# Phe48 and its neighbours: a nanobody interface on a bacterial DUF1844 protein

The standout residue of this site is a phenylalanine on a target helix, touched by all three variable loops of the binder. The target is a bacterial DUF1844 domain-containing protein, and the binder is a nanobody of 123 residues. Structures and outcomes alike are computed by a structure prediction model, not measured, and real binding may differ.

Target sequence: MAEEKDTTAAESSSGKKSDAQMAKDYEAAGKEAESVPLPKIDFSMFIFSLNSSVLVHLGILDDPATGEKTKNLAAAKQTIDILGMLEEKTRGNLTDQERDMLKHILYDLRMIYVKEVG

Starting nanobody sequence: QVQLQESGGGLVQAGGSLRLSCTASGRTSIVPAVGWFRQAPGKEREFVATVMTFSDSTDYADSVKGRFTISRDNAKNTVYLQMNSLKPEDTAVYYCAASLRLSPRPTEDYSYWGQGTQVTVSS

Modelled complex:
């Protein structure tokens, strides 16, 4: 077994931090590095980013990298299925607004997918 | 698939106020952003303001910051533009627009458009 050794002289009585301490260090480092505030990412913003990705894959929105519309129905379905998995995994842990938003987005994206396959 | 209807335009004296409304119908659940543009005679359509449909996040053109406020009432599927301290250069047709993209700004980011409402600011 390889020897674990902290070679910095000031070092640490421990070479490894707990998960909780690492989380605190991460937040502190973020505050020290922050020069321009960015909007907080929340659940709804993440869901709408996936919604936009589906619409690109369905050819409804242009791909922002190329400026062109192309269909990738397999990727569209995969991304919709990811949203479905998120609904399942988050059951009981969403606000009413978040739950209703995700439900309605899923319904509409599935409807659009069916029409595009059709 | 999304229909937008503006209202609230009219004639107002410089320094006055006006509130525009935009009511959305159709497949609104997949719309993350609604905004306002304006077009004066002989000019290009220009961005005024946008609001996310799921948060209080807003964005404004520099020319209207501090004077205009965009807001939303999701229960009514309605977005408002409160316009204060109006100037003659604010005279334009104001268009409501809906985007399927996050944080949209240029006209090409918006997929659905209303028919417009005239705002005239007299000196």

Residues are numbered sequentially along each chain, not by an antibody scheme. The phenylalanine is the target's Phe48. In the starting model it meets the binder's Pro32 from CDR1, Phe54 from CDR2 and Leu102 from CDR3. Phe54 also covers the target's Ser44 and Met45.

To one side, the binder's Ile30 packs against the target's Asn51, Leu55 and Leu109, while Leu100 reaches Leu55 and Leu61. Arg101 lies over Leu61 and hydrogen-bonds to the backbone of Asp62. At the other edge, the binder's Arg27 rests on Asp108 and Ile112, close to the like-charged Lys115, and Ser29 touches His104.

Each mutant below is compared with the working design, which is the starting nanobody until a change replaces it.

## 1. Arginine 27 to lysine

Put simply, changing arginine 27 to lysine is predicted to make this binder stick to the target far less tightly. The working design stays as it is. Arg27, in CDR1, packs on the target's Asp108 and Ile112 near Lys115. With lysine the model finds no placement it trusts. Both side chains are positive, so charge alone does not separate them; lysine's slimmer end may simply cover this patch less well.

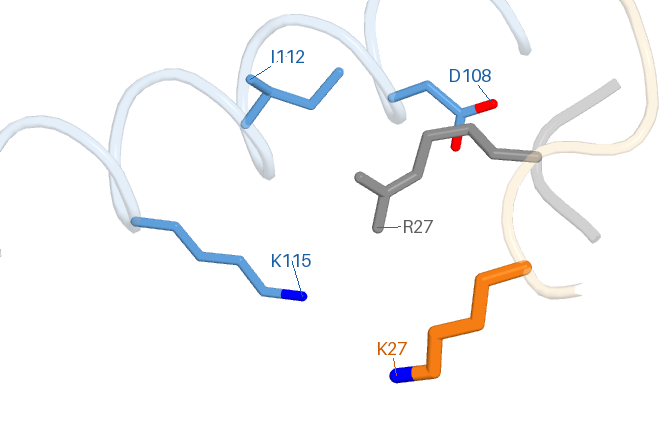
Close-up of arginine 27 to lysine, the mutant laid onto the earlier design's pose, with the old side chain gray, the new one orange and the target's Asp108, Ile112 and Lys115 blue. Only one of the repeated predictions is pictured each time, with dashes for its possible hydrogen bonds; only those that persist from model to model count as bonds in the text.

## 2. Phenylalanine 54 to tyrosine

Phenylalanine 54 to tyrosine, within the binding region of the binder, is predicted to disfavor binding to the target strongly. The change is not kept. Phe54 sits in CDR2 and packs on the target's Ser44, Met45 and Phe48. The tyrosine mutant has no reliable predicted pose. Tyrosine keeps the aromatic ring but adds a polar hydroxyl, which may be unwelcome beside Met45 and Phe48.

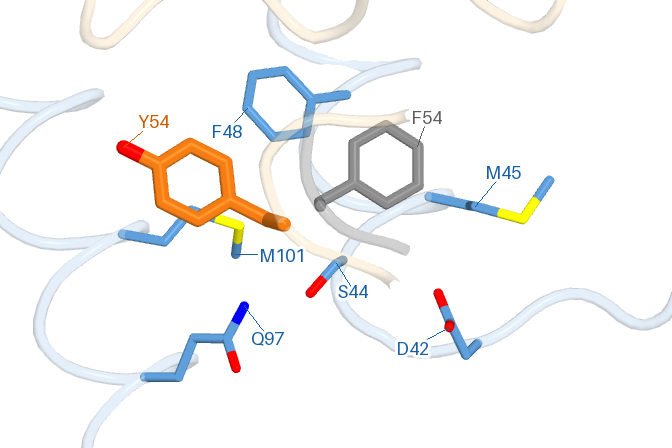
Close-up of phenylalanine 54 to tyrosine, with the target's Asp42, Ser44, Met45, Phe48, Gln97 and Met101 drawn.

## 3. Leucine 100 to phenylalanine

Swap in phenylalanine for leucine 100 and the binder is predicted to end up far weaker. The working design carries on unchanged. Leu100, in CDR3, packs on the target's Leu55 and Leu61, and its backbone hydrogen-bonds to Ser52. The model cannot place the mutant with confidence. Both side chains are greasy, so the larger size of phenylalanine is the likelier difficulty.

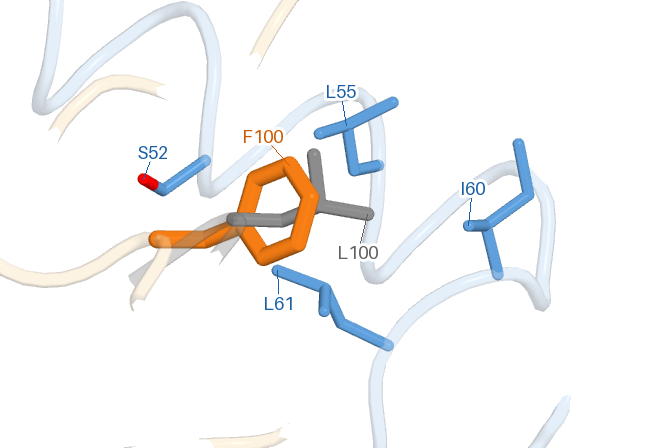
Close-up of leucine 100 to phenylalanine, with the target's Ser52, Leu55, Ile60 and Leu61 drawn.

## 4. Phenylalanine 54 to isoleucine

Put simply, changing phenylalanine 54 to isoleucine is expected to make this binder stick to the target much less tightly. Phe54 therefore remains in the working design. Its ring lies against the target's Ser44, Met45 and Phe48, and no dependable pose emerges once it is replaced. Isoleucine is greasy but lacks an aromatic ring, so greasiness alone may not be enough here.

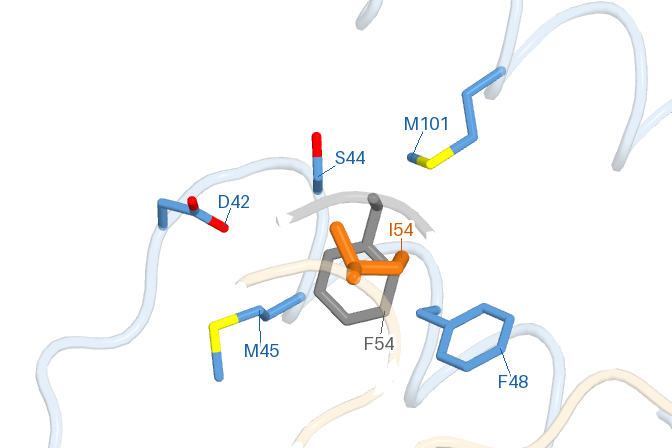
Close-up of phenylalanine 54 to isoleucine, with the target's Asp42, Ser44, Met45, Phe48 and Met101 drawn.

## 5. Leucine 102 to serine

Leucine 102 to serine, within the binding region of the binder, is modelled as strongly disfavoring binding to the target. The mutant is set aside. Leu102 belongs to CDR3 and packs on the target's Phe48 and Ser49. The serine version gives no trustworthy arrangement to compare. Serine is smaller and polar, so it probably offers Phe48 too little greasy surface.

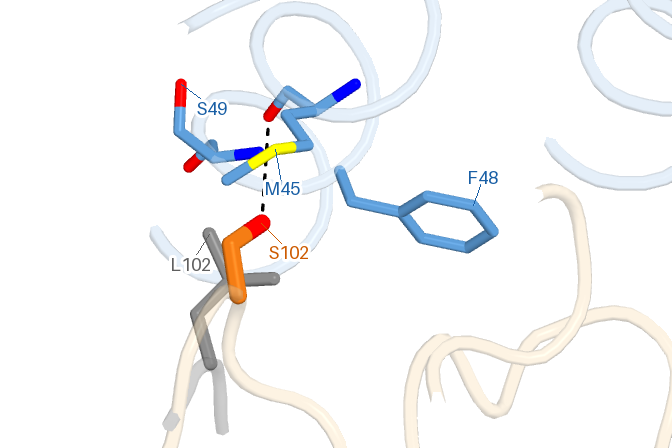
Close-up of leucine 102 to serine, with the target's Met45, Phe48 and Ser49 drawn.

## 6. Serine 111 to histidine

Swap in histidine for serine 111 and the binder is predicted to end up a stronger binder. This mutant becomes the working design. Ser111, in CDR3, only grazes the target's Leu61, whereas His111 packs against it. The gain probably comes from size: histidine's ring can cover a leucine that the short serine side chain hardly reaches.

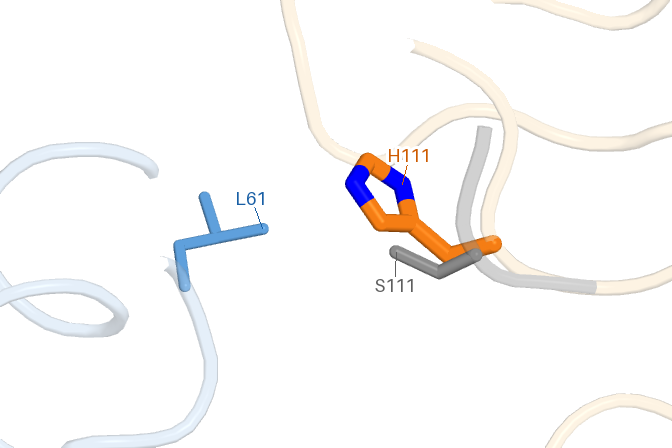
Close-up of serine 111 to histidine, with the target's Leu61 drawn.

## 7. Arginine 101 to phenylalanine

Put simply, changing arginine 101 to phenylalanine is predicted to make this binder stick to the target far less tightly. The working design keeps its arginine. In that design Arg101, in CDR3, forms a salt bridge with the target's Asp62 and a hydrogen bond to that residue's backbone. The mutant settles into no credible pose. Phenylalanine has no charge to pair with Asp62, which plausibly accounts for the loss.

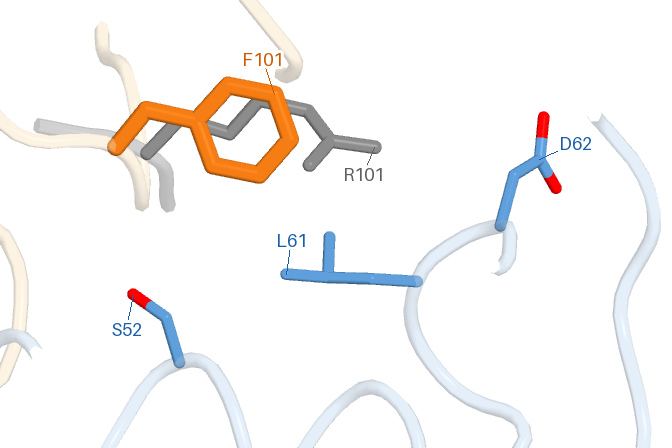
Close-up of arginine 101 to phenylalanine, with the target's Ser52, Leu61 and Asp62 drawn.

## 8. Valine 31 to tryptophan

Valine 31 to tryptophan, within the binding region of the binder, is predicted to disfavor binding to the target strongly. The change is dropped. Val31 sits in CDR1 and makes only marginal contact with the target's Phe48. The model offers no firm pose for the mutant. Tryptophan is far bulkier than valine, and the extra size may be hard to accommodate.

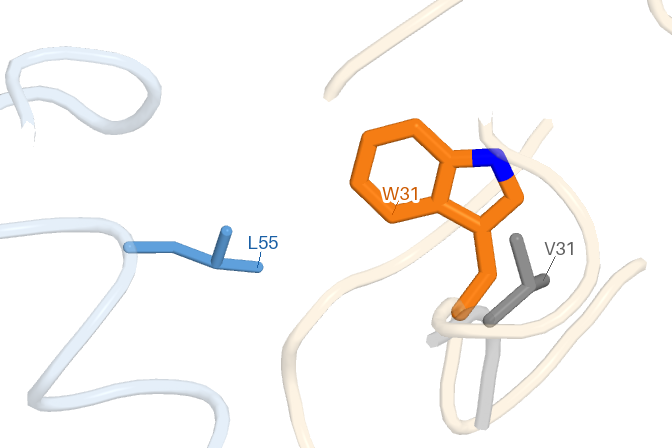
Close-up of valine 31 to tryptophan, with the target's Leu55 drawn.

## 9. Valine 31 to phenylalanine

Swap in phenylalanine for valine 31 and the binder is expected to end up much weaker. Valine stays in the working design. The starting point is the same slight contact with the target's Phe48, and again the predicted placement is too uncertain to read. Phenylalanine is smaller than tryptophan but still much larger than valine, so size remains a possible reason.

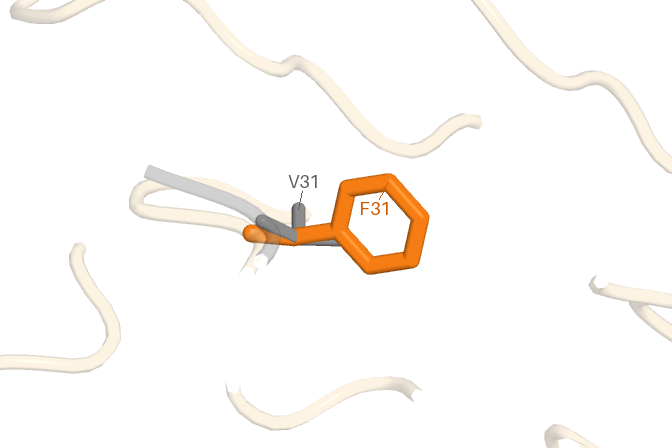
Close-up of valine 31 to phenylalanine; no target residue is close enough to be drawn.

## 10. Leucine 102 to tyrosine

Put simply, changing leucine 102 to tyrosine is predicted to make this binder stick to the target far less tightly. Leu102 is retained. It packs on the target's Phe48 and Ser49, and the tyrosine mutant yields no pose worth interpreting. Tyrosine has plenty of surface, unlike serine at this position, but it also brings a polar hydroxyl, a feature the two failed replacements share.

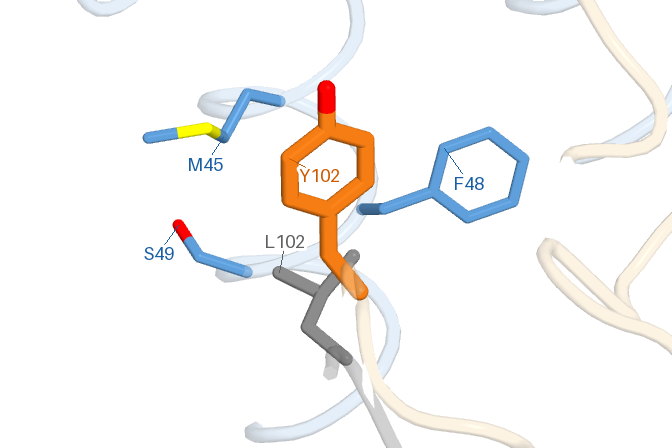
Close-up of leucine 102 to tyrosine, with the target's Met45, Phe48 and Ser49 drawn.

## 11. Proline 32 to threonine

Proline 32 to threonine, within the binding region of the binder, is predicted to disfavor binding to the target strongly. The working design is unaltered. Pro32, in CDR1, packs on the target's Phe48, and Thr32 does so too. What disappears is a neighbour's contact: the binder's Leu102 no longer packs on Phe48. Threonine's polarity may suit this greasy spot poorly, though the contacts do not fully explain so large a drop.

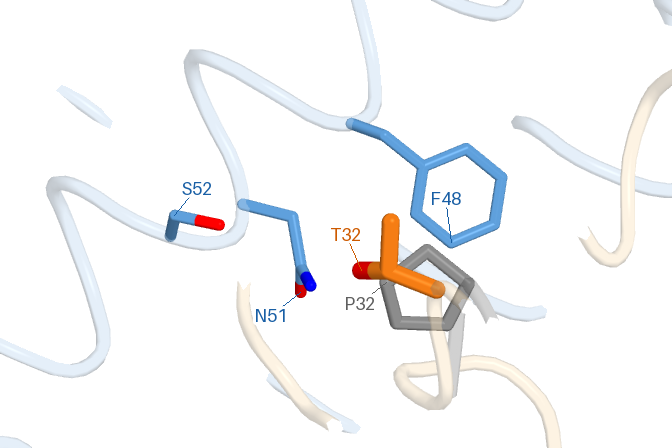
Close-up of proline 32 to threonine, with the target's Phe48, Asn51 and Ser52 drawn.

## 12. Phenylalanine 54 to glutamate

Swap in glutamate for phenylalanine 54 and the binder is predicted to end up a weaker binder. Phe54 is kept. In the working design it packs on the target's Ser44, Met45 and Phe48, and its backbone hydrogen-bonds to Gln97. In the mutant the whole binder shifts to a different pose, where Glu54 packs on Phe48 and Ser52 and hydrogen-bonds to Ser52. A negative charge probably fits poorly against Met45 and Phe48 in the original arrangement.

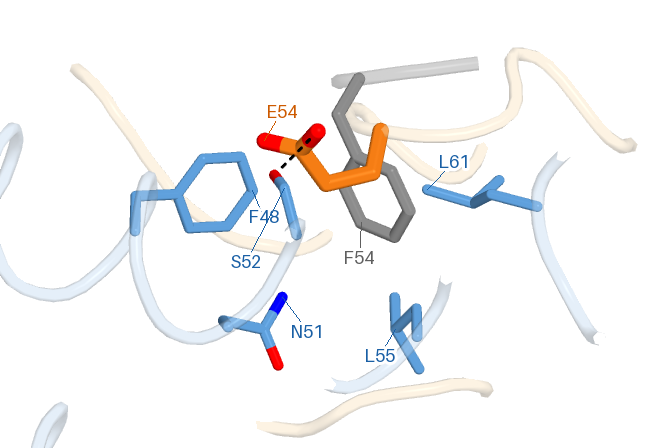
Close-up of phenylalanine 54 to glutamate, the old binder laid onto the new pose, with the target's Phe48, Asn51, Ser52, Leu55 and Leu61 drawn.

## 13. Proline 32 to leucine

Put simply, changing proline 32 to leucine is modelled as making this binder stick to the target far less tightly. Proline stays. It packs on the target's Phe48, and the leucine mutant has no pose the model stands behind. Leucine is greasy, so polarity cannot be the complaint here. Proline's rigid ring, which neither leucine nor threonine has, may matter at this position.

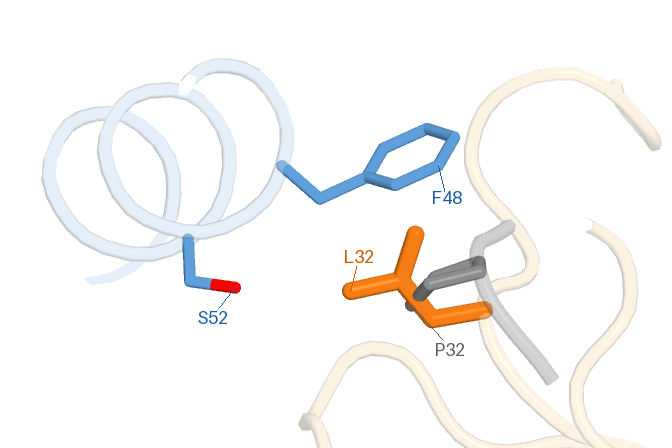
Close-up of proline 32 to leucine, with the target's Phe48 and Ser52 drawn.

## 14. Arginine 27 to histidine

Arginine 27 to histidine, within the binding region of the binder, is predicted to favor binding to the target. This mutant becomes the new working design, with His111 still in place. Arg27 packs on the target's Asp108 and Ile112 close to Lys115. His27 keeps that packing and hydrogen-bonds to both Asp108 and Lys115. The backbone of the binder's Ser29 also gains a hydrogen bond to Asp108, while Leu102 loses its contact with Ser49. Histidine is mostly uncharged at neutral pH, which likely eases the repulsion from Lys115.

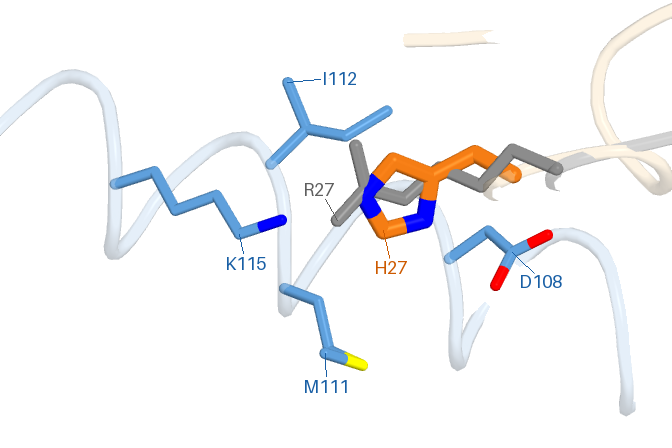
Close-up of arginine 27 to histidine, with the target's Asp108, Met111, Ile112 and Lys115 drawn.

## 15. Phenylalanine 54 to lysine

Swap in lysine for phenylalanine 54 and the binder is predicted to end up far weaker. The working design does not change. Phe54 still covers the target's Ser44, Met45 and Phe48, with its backbone hydrogen-bonded to Gln97. The lysine mutant has no confidently predicted pose. A positive charge in place of an aromatic ring is probably a poor match for Met45 and Phe48.

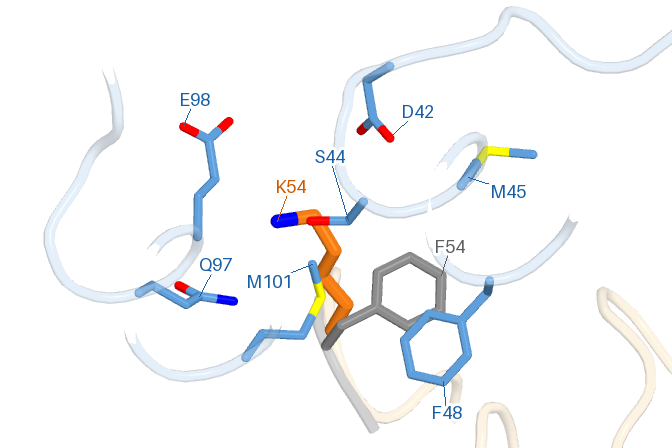
Close-up of phenylalanine 54 to lysine, the mutant laid onto the earlier design's pose, with the target's Asp42, Ser44, Met45, Phe48, Gln97, Glu98 and Met101 drawn.

## 16. Histidine 111 to valine

Put simply, changing histidine 111 to valine is predicted to make this binder stick to the target less tightly. His111 is kept. It packs on the target's Leu61, which Val111 only brushes. The hydrogen bond from the backbone of the binder's Phe54 to Gln97 is lost as well. Valine is greasy but small, so side-chain size seems to count for more than greasiness here.

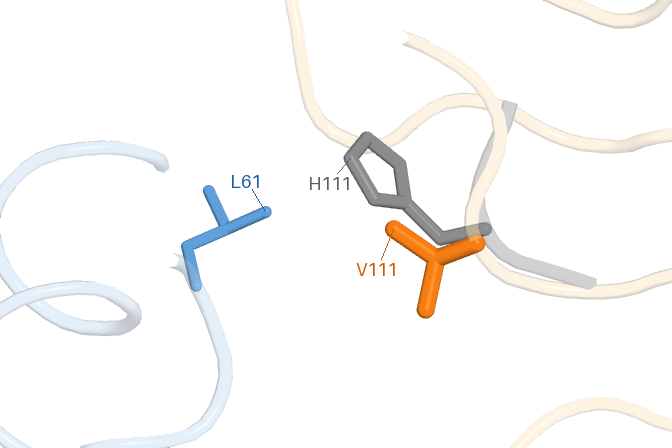
Close-up of histidine 111 to valine, with the target's Leu61 drawn.

## 17. Valine 31 to leucine

Valine 31 to leucine, within the binding region of the binder, is predicted to disfavor binding to the target strongly. Valine is retained. Val31 and Leu31 make the same glancing contact with the target's Phe48, so the contacts do not explain the fall. Leucine is only slightly larger than valine; if size is the cause, the tolerance here is narrow.

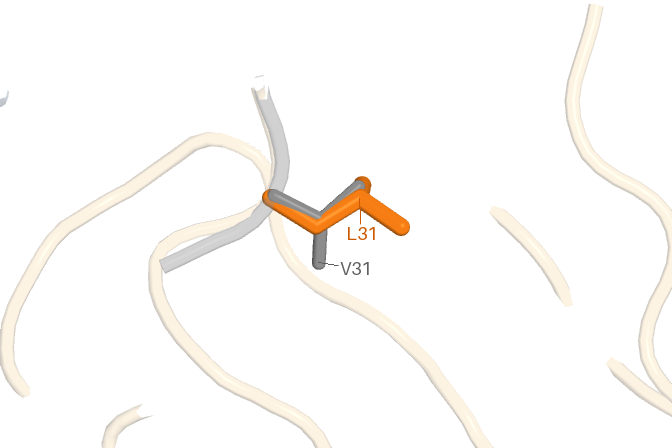
Close-up of valine 31 to leucine; no target residue is close enough to be drawn.

## The final design

The best design overall is the working design from mutant 14, which carries histidine at positions 27 and 111. It is predicted to bind far more strongly than the starting nanobody, and its modelled interface is held with moderate confidence.

Final nanobody sequence: QVQLQESGGGLVQAGGSLRLSCTASGHTSIVPAVGWFRQAPGKEREFVATVMTFSDSTDYADSVKGRFTISRDNAKNTVYLQMNSLKPEDTAVYYCAASLRLSPRPTEDYHYWGQGTQVTVSS

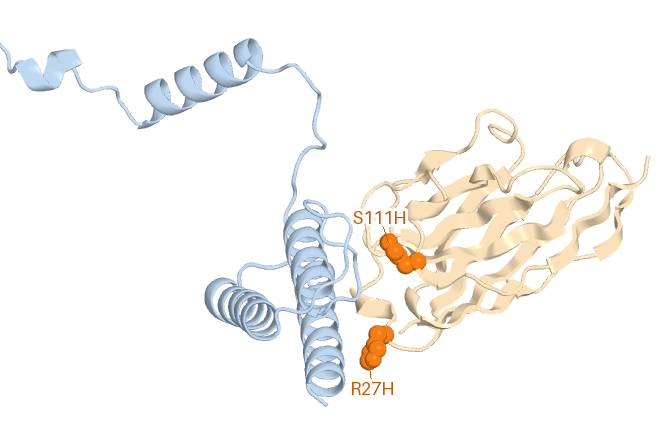
The whole final complex, with the target pale blue, the binder pale orange and the side chains that differ from the start shown as orange spheres.

## What this target wants from a binder

The predictions favor a greasy, closely matched cluster around the target's Phe48. Position 54 wants phenylalanine: tyrosine, isoleucine, glutamate and lysine all fare worse, so both the ring and its freedom from polar or charged groups appear to matter. Position 102 favors leucine over serine or tyrosine, and position 32 favors proline over threonine or leucine.

Around the target's Leu61, position 100 favors leucine over the larger phenylalanine. Position 111 favors histidine, which covers Leu61 better than serine or valine. Position 101 favors arginine over phenylalanine, probably for its charge near Asp62, although the salt bridge does not appear in every model of the working design.

At the edge formed by Asp108, Ile112 and Lys115, position 27 favors histidine over arginine, and arginine over lysine. A flat, mostly uncharged side chain that can hydrogen-bond seems to suit this mixed patch.

The main things to avoid are polar or charged groups facing Phe48, and added bulk at positions 31 and 100. Position 31 is a useful caution: it hardly touches the target, yet every larger side chain tried there is predicted to weaken binding greatly, for reasons the contacts leave open.